# Editing a minibinder against an ASCH domain-containing protein

Target, an ASCH domain-containing protein: MTSETETPECCPPFDPAPWDGKLFEWKNKKFIKDSVTTQNYMPLNFGEVVMRMNEKVARAGAEIPDWLGLSDHTSESNMDIYLAVDREVDGAENLTLSGKFLSKVYEGAFEKTGEWCADFEGYAKGRGLEIKKWYMWYTTCPTCAEKYGKNYVVILAEVQ

Starting binder: SFKDFIKAVEKNEDLTVFYPAMIQLIFSLLKMVFEAKKNGEDDVEKIRKILRKQYESMKKKVKDRGGDPEVLKMLEEFYKEAEEQLISFLKKN

All structures and binding effects here are model predictions, and experiments might show something different.

## 1. Positions 24, 25, 30 and 34

The first variant edits the binder's second helix: Q to Y at position 24, L to I at 25, L to Y at 30 and F to D at 34. Predicted affinity is lower, so the starting design remains the parent.

Y24 lacks the hydrogen bonds that Q24 makes to the target's N151 and T140 backbone. I25 moves from target F46 to C141, and Y30 gives up target V50 and M53. D34 replaces a ring nestled against target V57, I64 and W67 with a negative charge beside E63. The whole binder also shifts, and no single edit can be blamed.

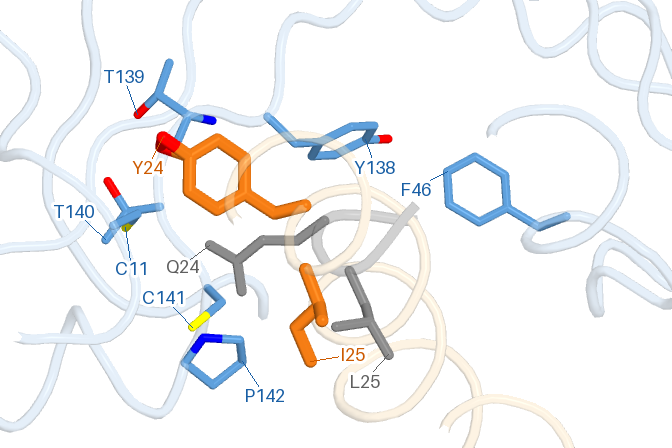
Q to Y at 24 and L to I at 25, with old side chains gray, new ones orange, and target residues including F46, T140 and C141 blue. Only one of the repeated predictions is pictured each time, with dashes for its possible hydrogen bonds; the text counts only contacts that most of the models share.

## 2. Positions 21 and 81

A to G at position 21 and E to R at 81 leave the ranking about level, and neither is kept. G21 grazes target P142 instead of F110, while R81 loses the glutamate's faint contact with target N45 through E48. Neither original side chain appears to contribute much here.

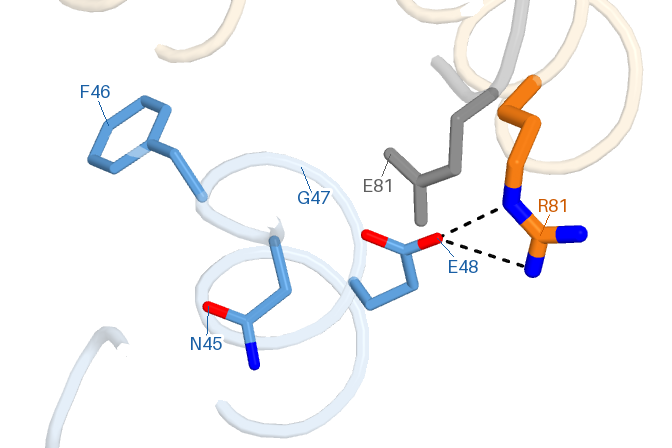
E to R at 81, with target N45 through E48.

## 3. Positions 10 and 33

With E to R at position 10 and V to Q at 33, the variant underperforms in silico and is dropped. Either residue at 10 only brushes target G114. V33 rests against target M51 and N54, whereas the polar Q33 finds no lasting partner. That lost packing is a plausible cause, though the edits are not tested separately.

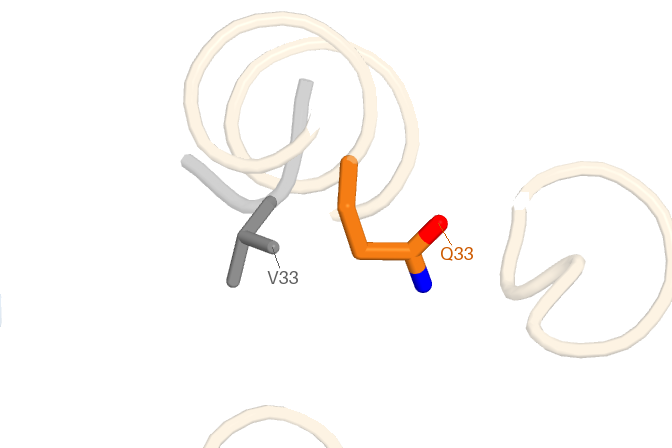
V to Q at 33, with the old binder overlaid on the new pose and no target residue near enough to draw.

## 4. Position 19

Y to I at position 19 ranks higher and becomes the parent. Both side chains sit against the target's loop residues Y41 and M42, so the contacts don't explain the gain. A compact hydrophobic group may simply fit this loop more comfortably.

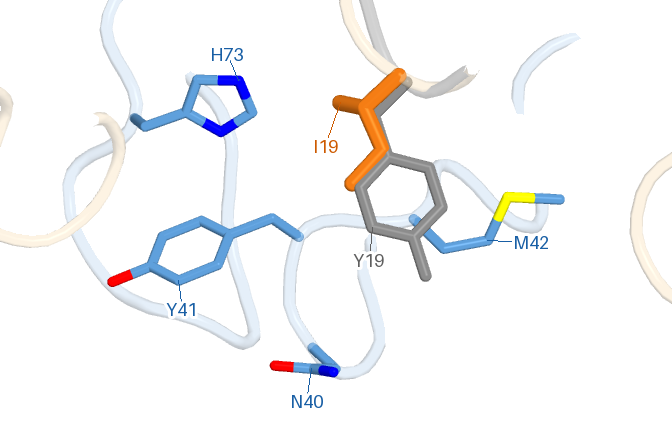
Y to I at 19, with target N40, Y41, M42 and H73.

## 5. Positions 16 and 81

T to D at position 16 and E to D at 81 have a roughly neutral predicted effect, and the parent stays. D16 lies against target E111, as the threonine does, with no evident net penalty for pairing two acids. The shorter D81 slips out of marginal contact with target L44, N45 and G47.

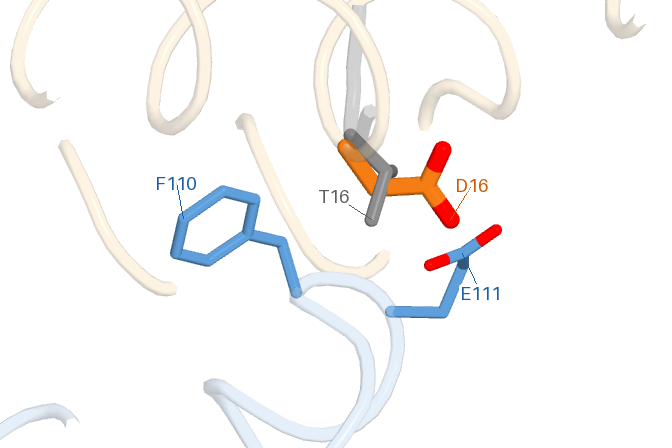
T to D at 16, with target F110 and E111.

## 6. Position 24

Q to Y at position 24, now alone, is less likely to bind, by the model, and is discarded. Glutamine fits among target F110, Y138 and P142, hydrogen bonding to N151 and the T140 backbone. Tyrosine stays beside T140 and C141 and reaches C11 and T139, but forms neither bond. The site seems to need a slender amide that can satisfy its polar groups.

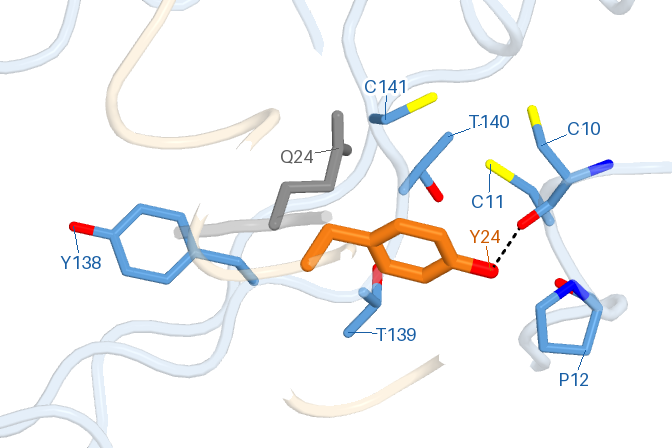
Q to Y at 24, with target C10 through P12 and Y138 through C141.

## 7. Position 15

L to Q at position 15 ranks about the same and is not adopted. Leucine only skims target N40 and glutamine has no consistent partner, suggesting that this position is peripheral.

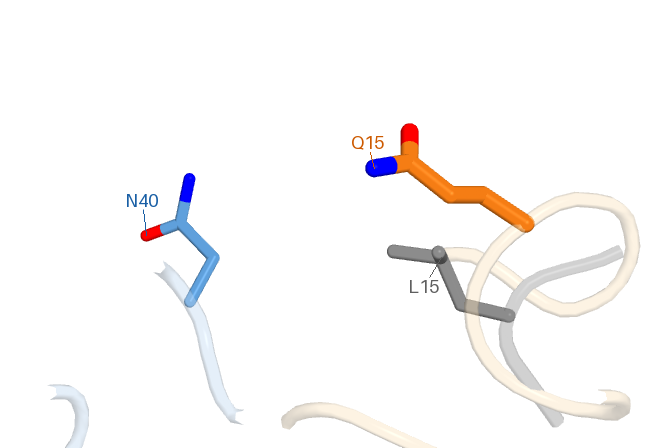
L to Q at 15, beside target N40.

## 8. Position 10

E to P at position 10 leaves predicted affinity essentially unchanged, so the glutamate stays. A glancing contact with target G114 disappears, and binder F2 trades target C117 and W134 for H73. Proline can disrupt a helix, but the model tolerates it near the end of this one.

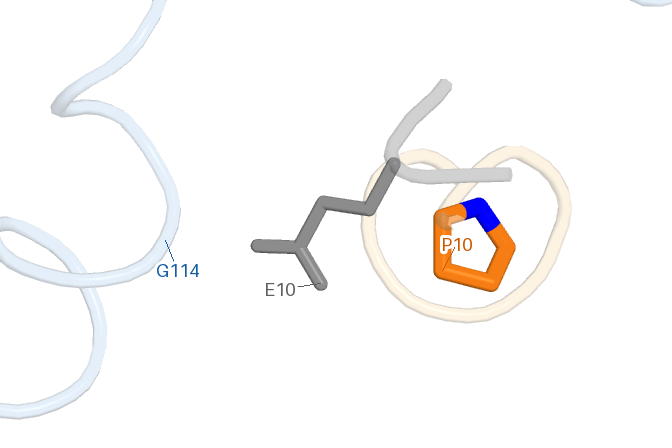
E to P at 10, beside target G114.

## 9. Position 53

K to R at position 53, in the third helix, performs on a par with the parent in silico and is set aside. Lysine has no stable partner in this pose, and arginine just reaches target T7 and T143. The charge is preserved and little is added.

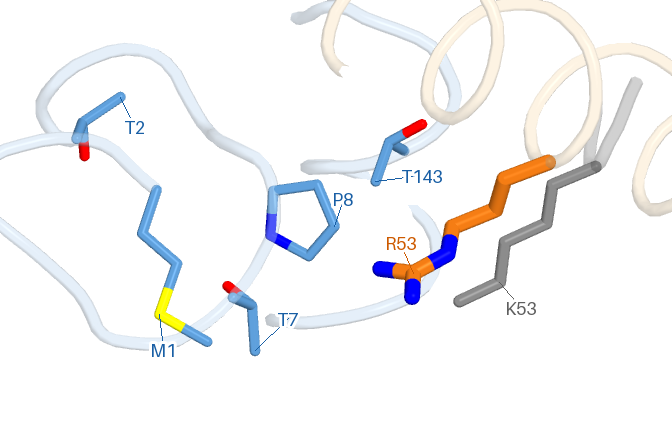
K to R at 53, with nearby target residues including T7 and T143.

## 10. Position 21

A to P at position 21 has a positive predicted effect and is carried forward. Both residues lie against target F110. Elsewhere, binder M74 picks up target Q39 and binder Q85 picks up E48, while binder R65 loses its salt bridge to E111. Proline's ring may sit well on the aromatic face or constrain the backbone helpfully, though the contacts don't settle this.

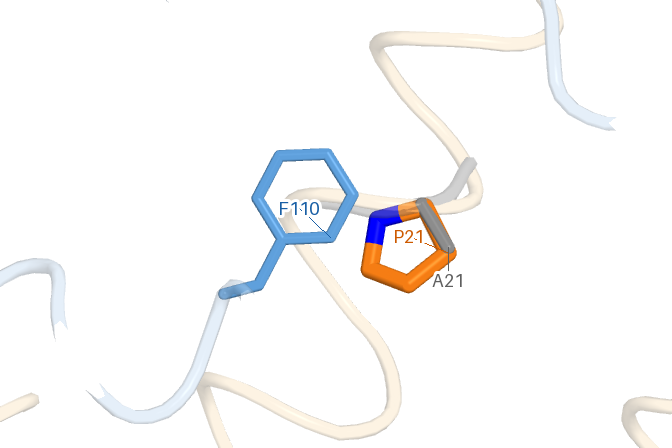
A to P at 21, against target F110.

## 11. Position 21

P to K at position 21 ranks lower, so proline stays. Lysine still touches target F110, and the bridge from binder R65 to target E111 returns. A flexible, charged chain probably suits this hydrophobic spot less well than a compact, rigid ring.

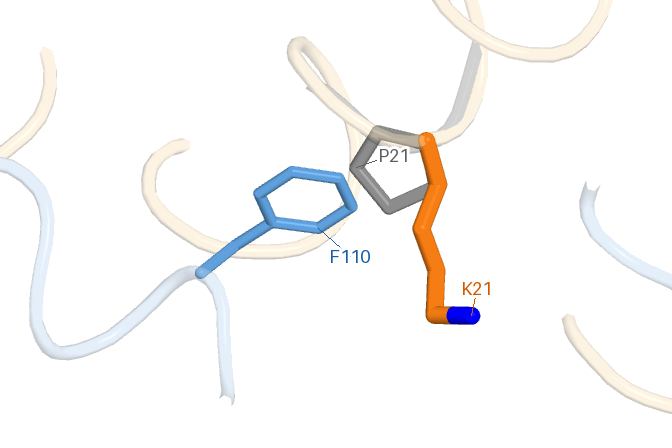
P to K at 21, against target F110.

## 12. Position 34

F to Y at position 34 is about as likely to bind as the parent, by the model, and is not kept. Tyrosine preserves the contacts with target V57, I64 and W67 and adds a hydrogen bond to the A62 backbone. That bond may only repay the cost of taking the hydroxyl out of water.

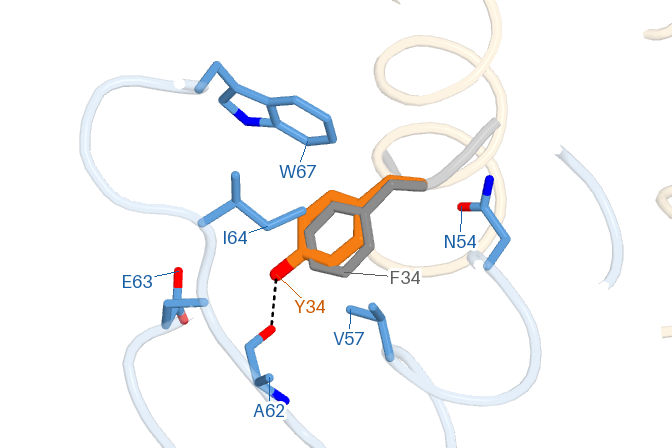
F to Y at 34, with target residues including V57, A62, I64 and W67.

## 13. Positions 81 and 89

E to D at position 81 and F to Y at 89, both in the fourth helix, together outperform the parent in silico and are kept. In this parent, E81 hydrogen bonds to the backbone of target G47 and E48, which D81 does not. Y89 retains the phenylalanine's contacts with target M51 and E55, adds N54, and hydrogen bonds to the E55 backbone. The tyrosine is the more tempting explanation, but no variant isolates it.

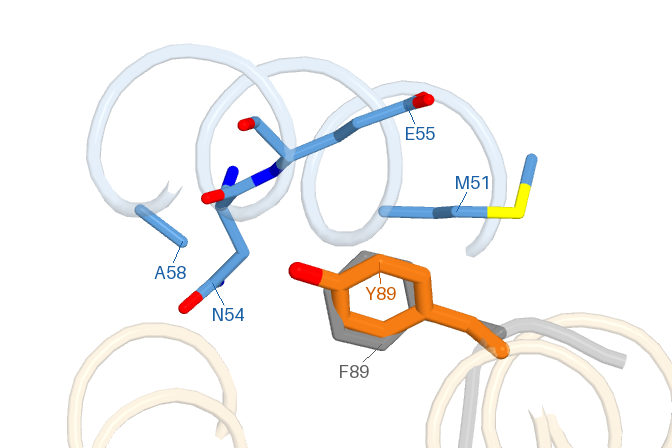
F to Y at 89, with target M51, N54, E55 and A58.

## 14. Position 1

For S to G at position 1, the predicted effect is negative, and serine is retained. The backbone hydrogen bond to target T74 survives, so the contacts offer no clear reason. Glycine may make the binder's tip too flexible.

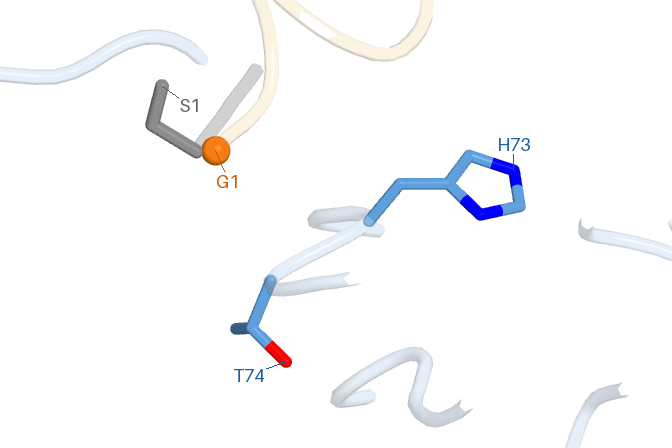
S to G at 1, with target H73 and T74.

## 15. Position 85

Q to A at position 85 barely moves the ranking, and the parent stands. Alanine loses a hydrogen bond to the target's E48 backbone but sits close to G47, E48 and M51. Snug packing may make up for the missing bond.

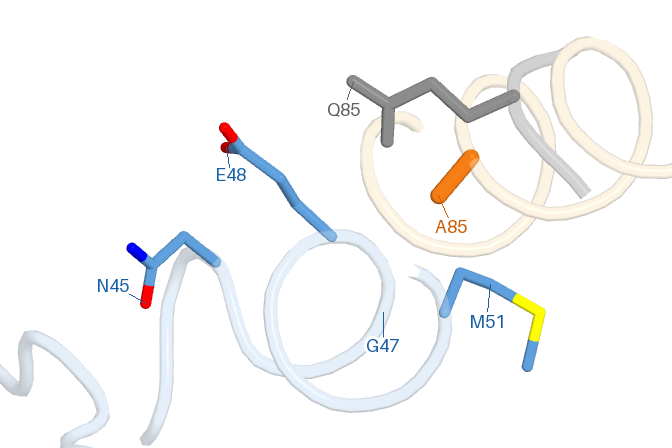
Q to A at 85, with target N45, G47, E48 and M51.

## 16. Positions 25, 29, 31 and 78

This variant combines L to A at position 25, L to F at 29, K to E at 31 and F to K at 78. Predicted affinity is far lower, and none is carried forward.

A25 loses a light touch on target F46, and F29 leaves target F46 and V50 for M51. E31 exchanges target C11 for P12 and hydrogen bonds to W67, while K78 bonds to the target's L44 backbone. Thinner hydrophobic cover around F46 could outweigh these new bonds, although the cause cannot be assigned to one edit.

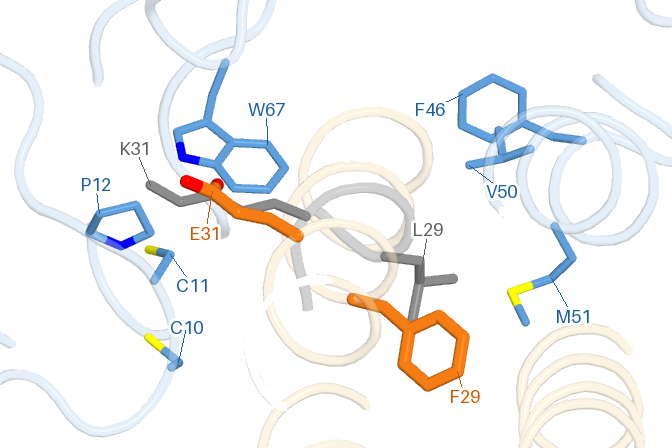
K to E at 31 and L to F at 29, with target residues including P12, F46, V50, M51 and W67.

## 17. Positions 5, 8, 20 and 26

Here the edits are F to Y at position 5, A to F at 8, P to E at 20 and I to G at 26. The variant ranks higher and becomes the parent.

Y5 keeps target Y41 and H73, and F8 brings a larger surface to Y41. E20 stays against target F110 and Y138, reaches T113, and adds a hydrogen bond to Y138. G26 gives up the isoleucine's packing against target P43 and F46, while neighboring binder I23 gains P43. Any of these could help, and some could be masking a loss from others.

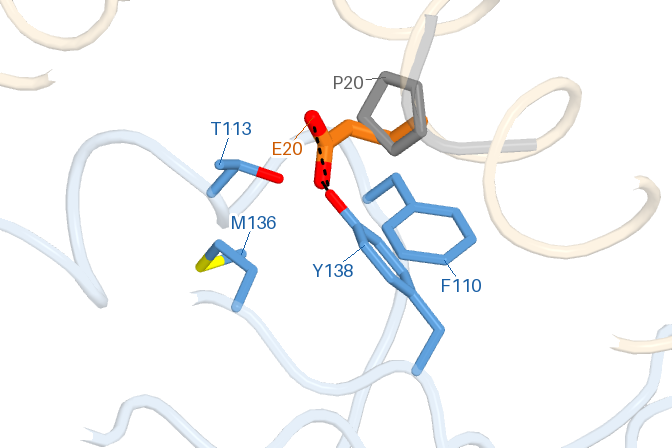
P to E at 20, with target F110, T113, M136 and Y138.

## The resulting design

The last variant is the best overall, ranking far above the start with a confidently predicted interface. It carries the edits from variants 4, 10, 13 and 17.

Final binder: SFKDYIKFVEKNEDLTVFIEPMIQLGFSLLKMVFEAKKNGEDDVEKIRKILRKQYESMKKKVKDRGGDPEVLKMLEEFYKDAEEQLISYLKKN

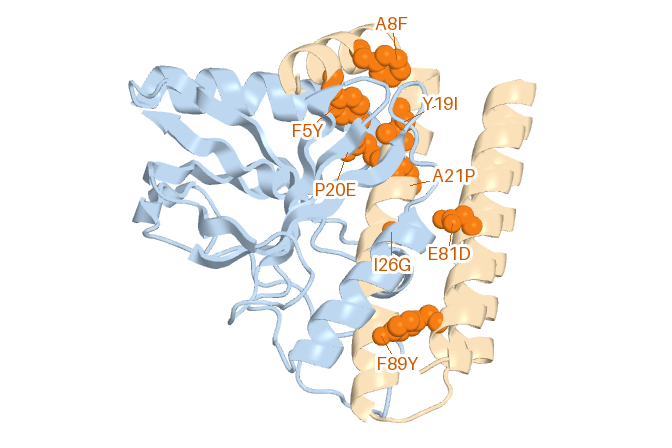
The final complex, with the target pale blue, the binder pale orange and side chains that differ from the start as orange spheres.

## What this target wants

The predictions favor a largely hydrophobic second helix with precisely placed polar groups. Binder Q24 supplies hydrogen bonds to target T140 and N151. Isoleucine is preferred to tyrosine at binder position 19, beside target Y41 and M42, and proline to alanine or lysine at 21, against F110. Binder I23, F27, L29, L30 and V33 cover the surface around target F46, V50 and M51, while F or Y at 34 meets V57, I64 and W67.

On the flanks, the model favors keeping binder S1, and F2 lies against target W134 and M136. Binder Y5 and F8 at target Y41, E20 at Y138 and Y89 at E55 appear in improved variants, but only alongside other edits. Binder positions 15, 53 and 85 tolerate the substitutions tried, as does 10 with proline.

The predictions argue against tyrosine at binder position 24, lysine at 21 and glycine at 1. More tentatively, they discourage polar or charged replacements at 33, 34 and 78, and a bulkier residue at 29. An extra hydrogen bond does not by itself guarantee higher predicted affinity.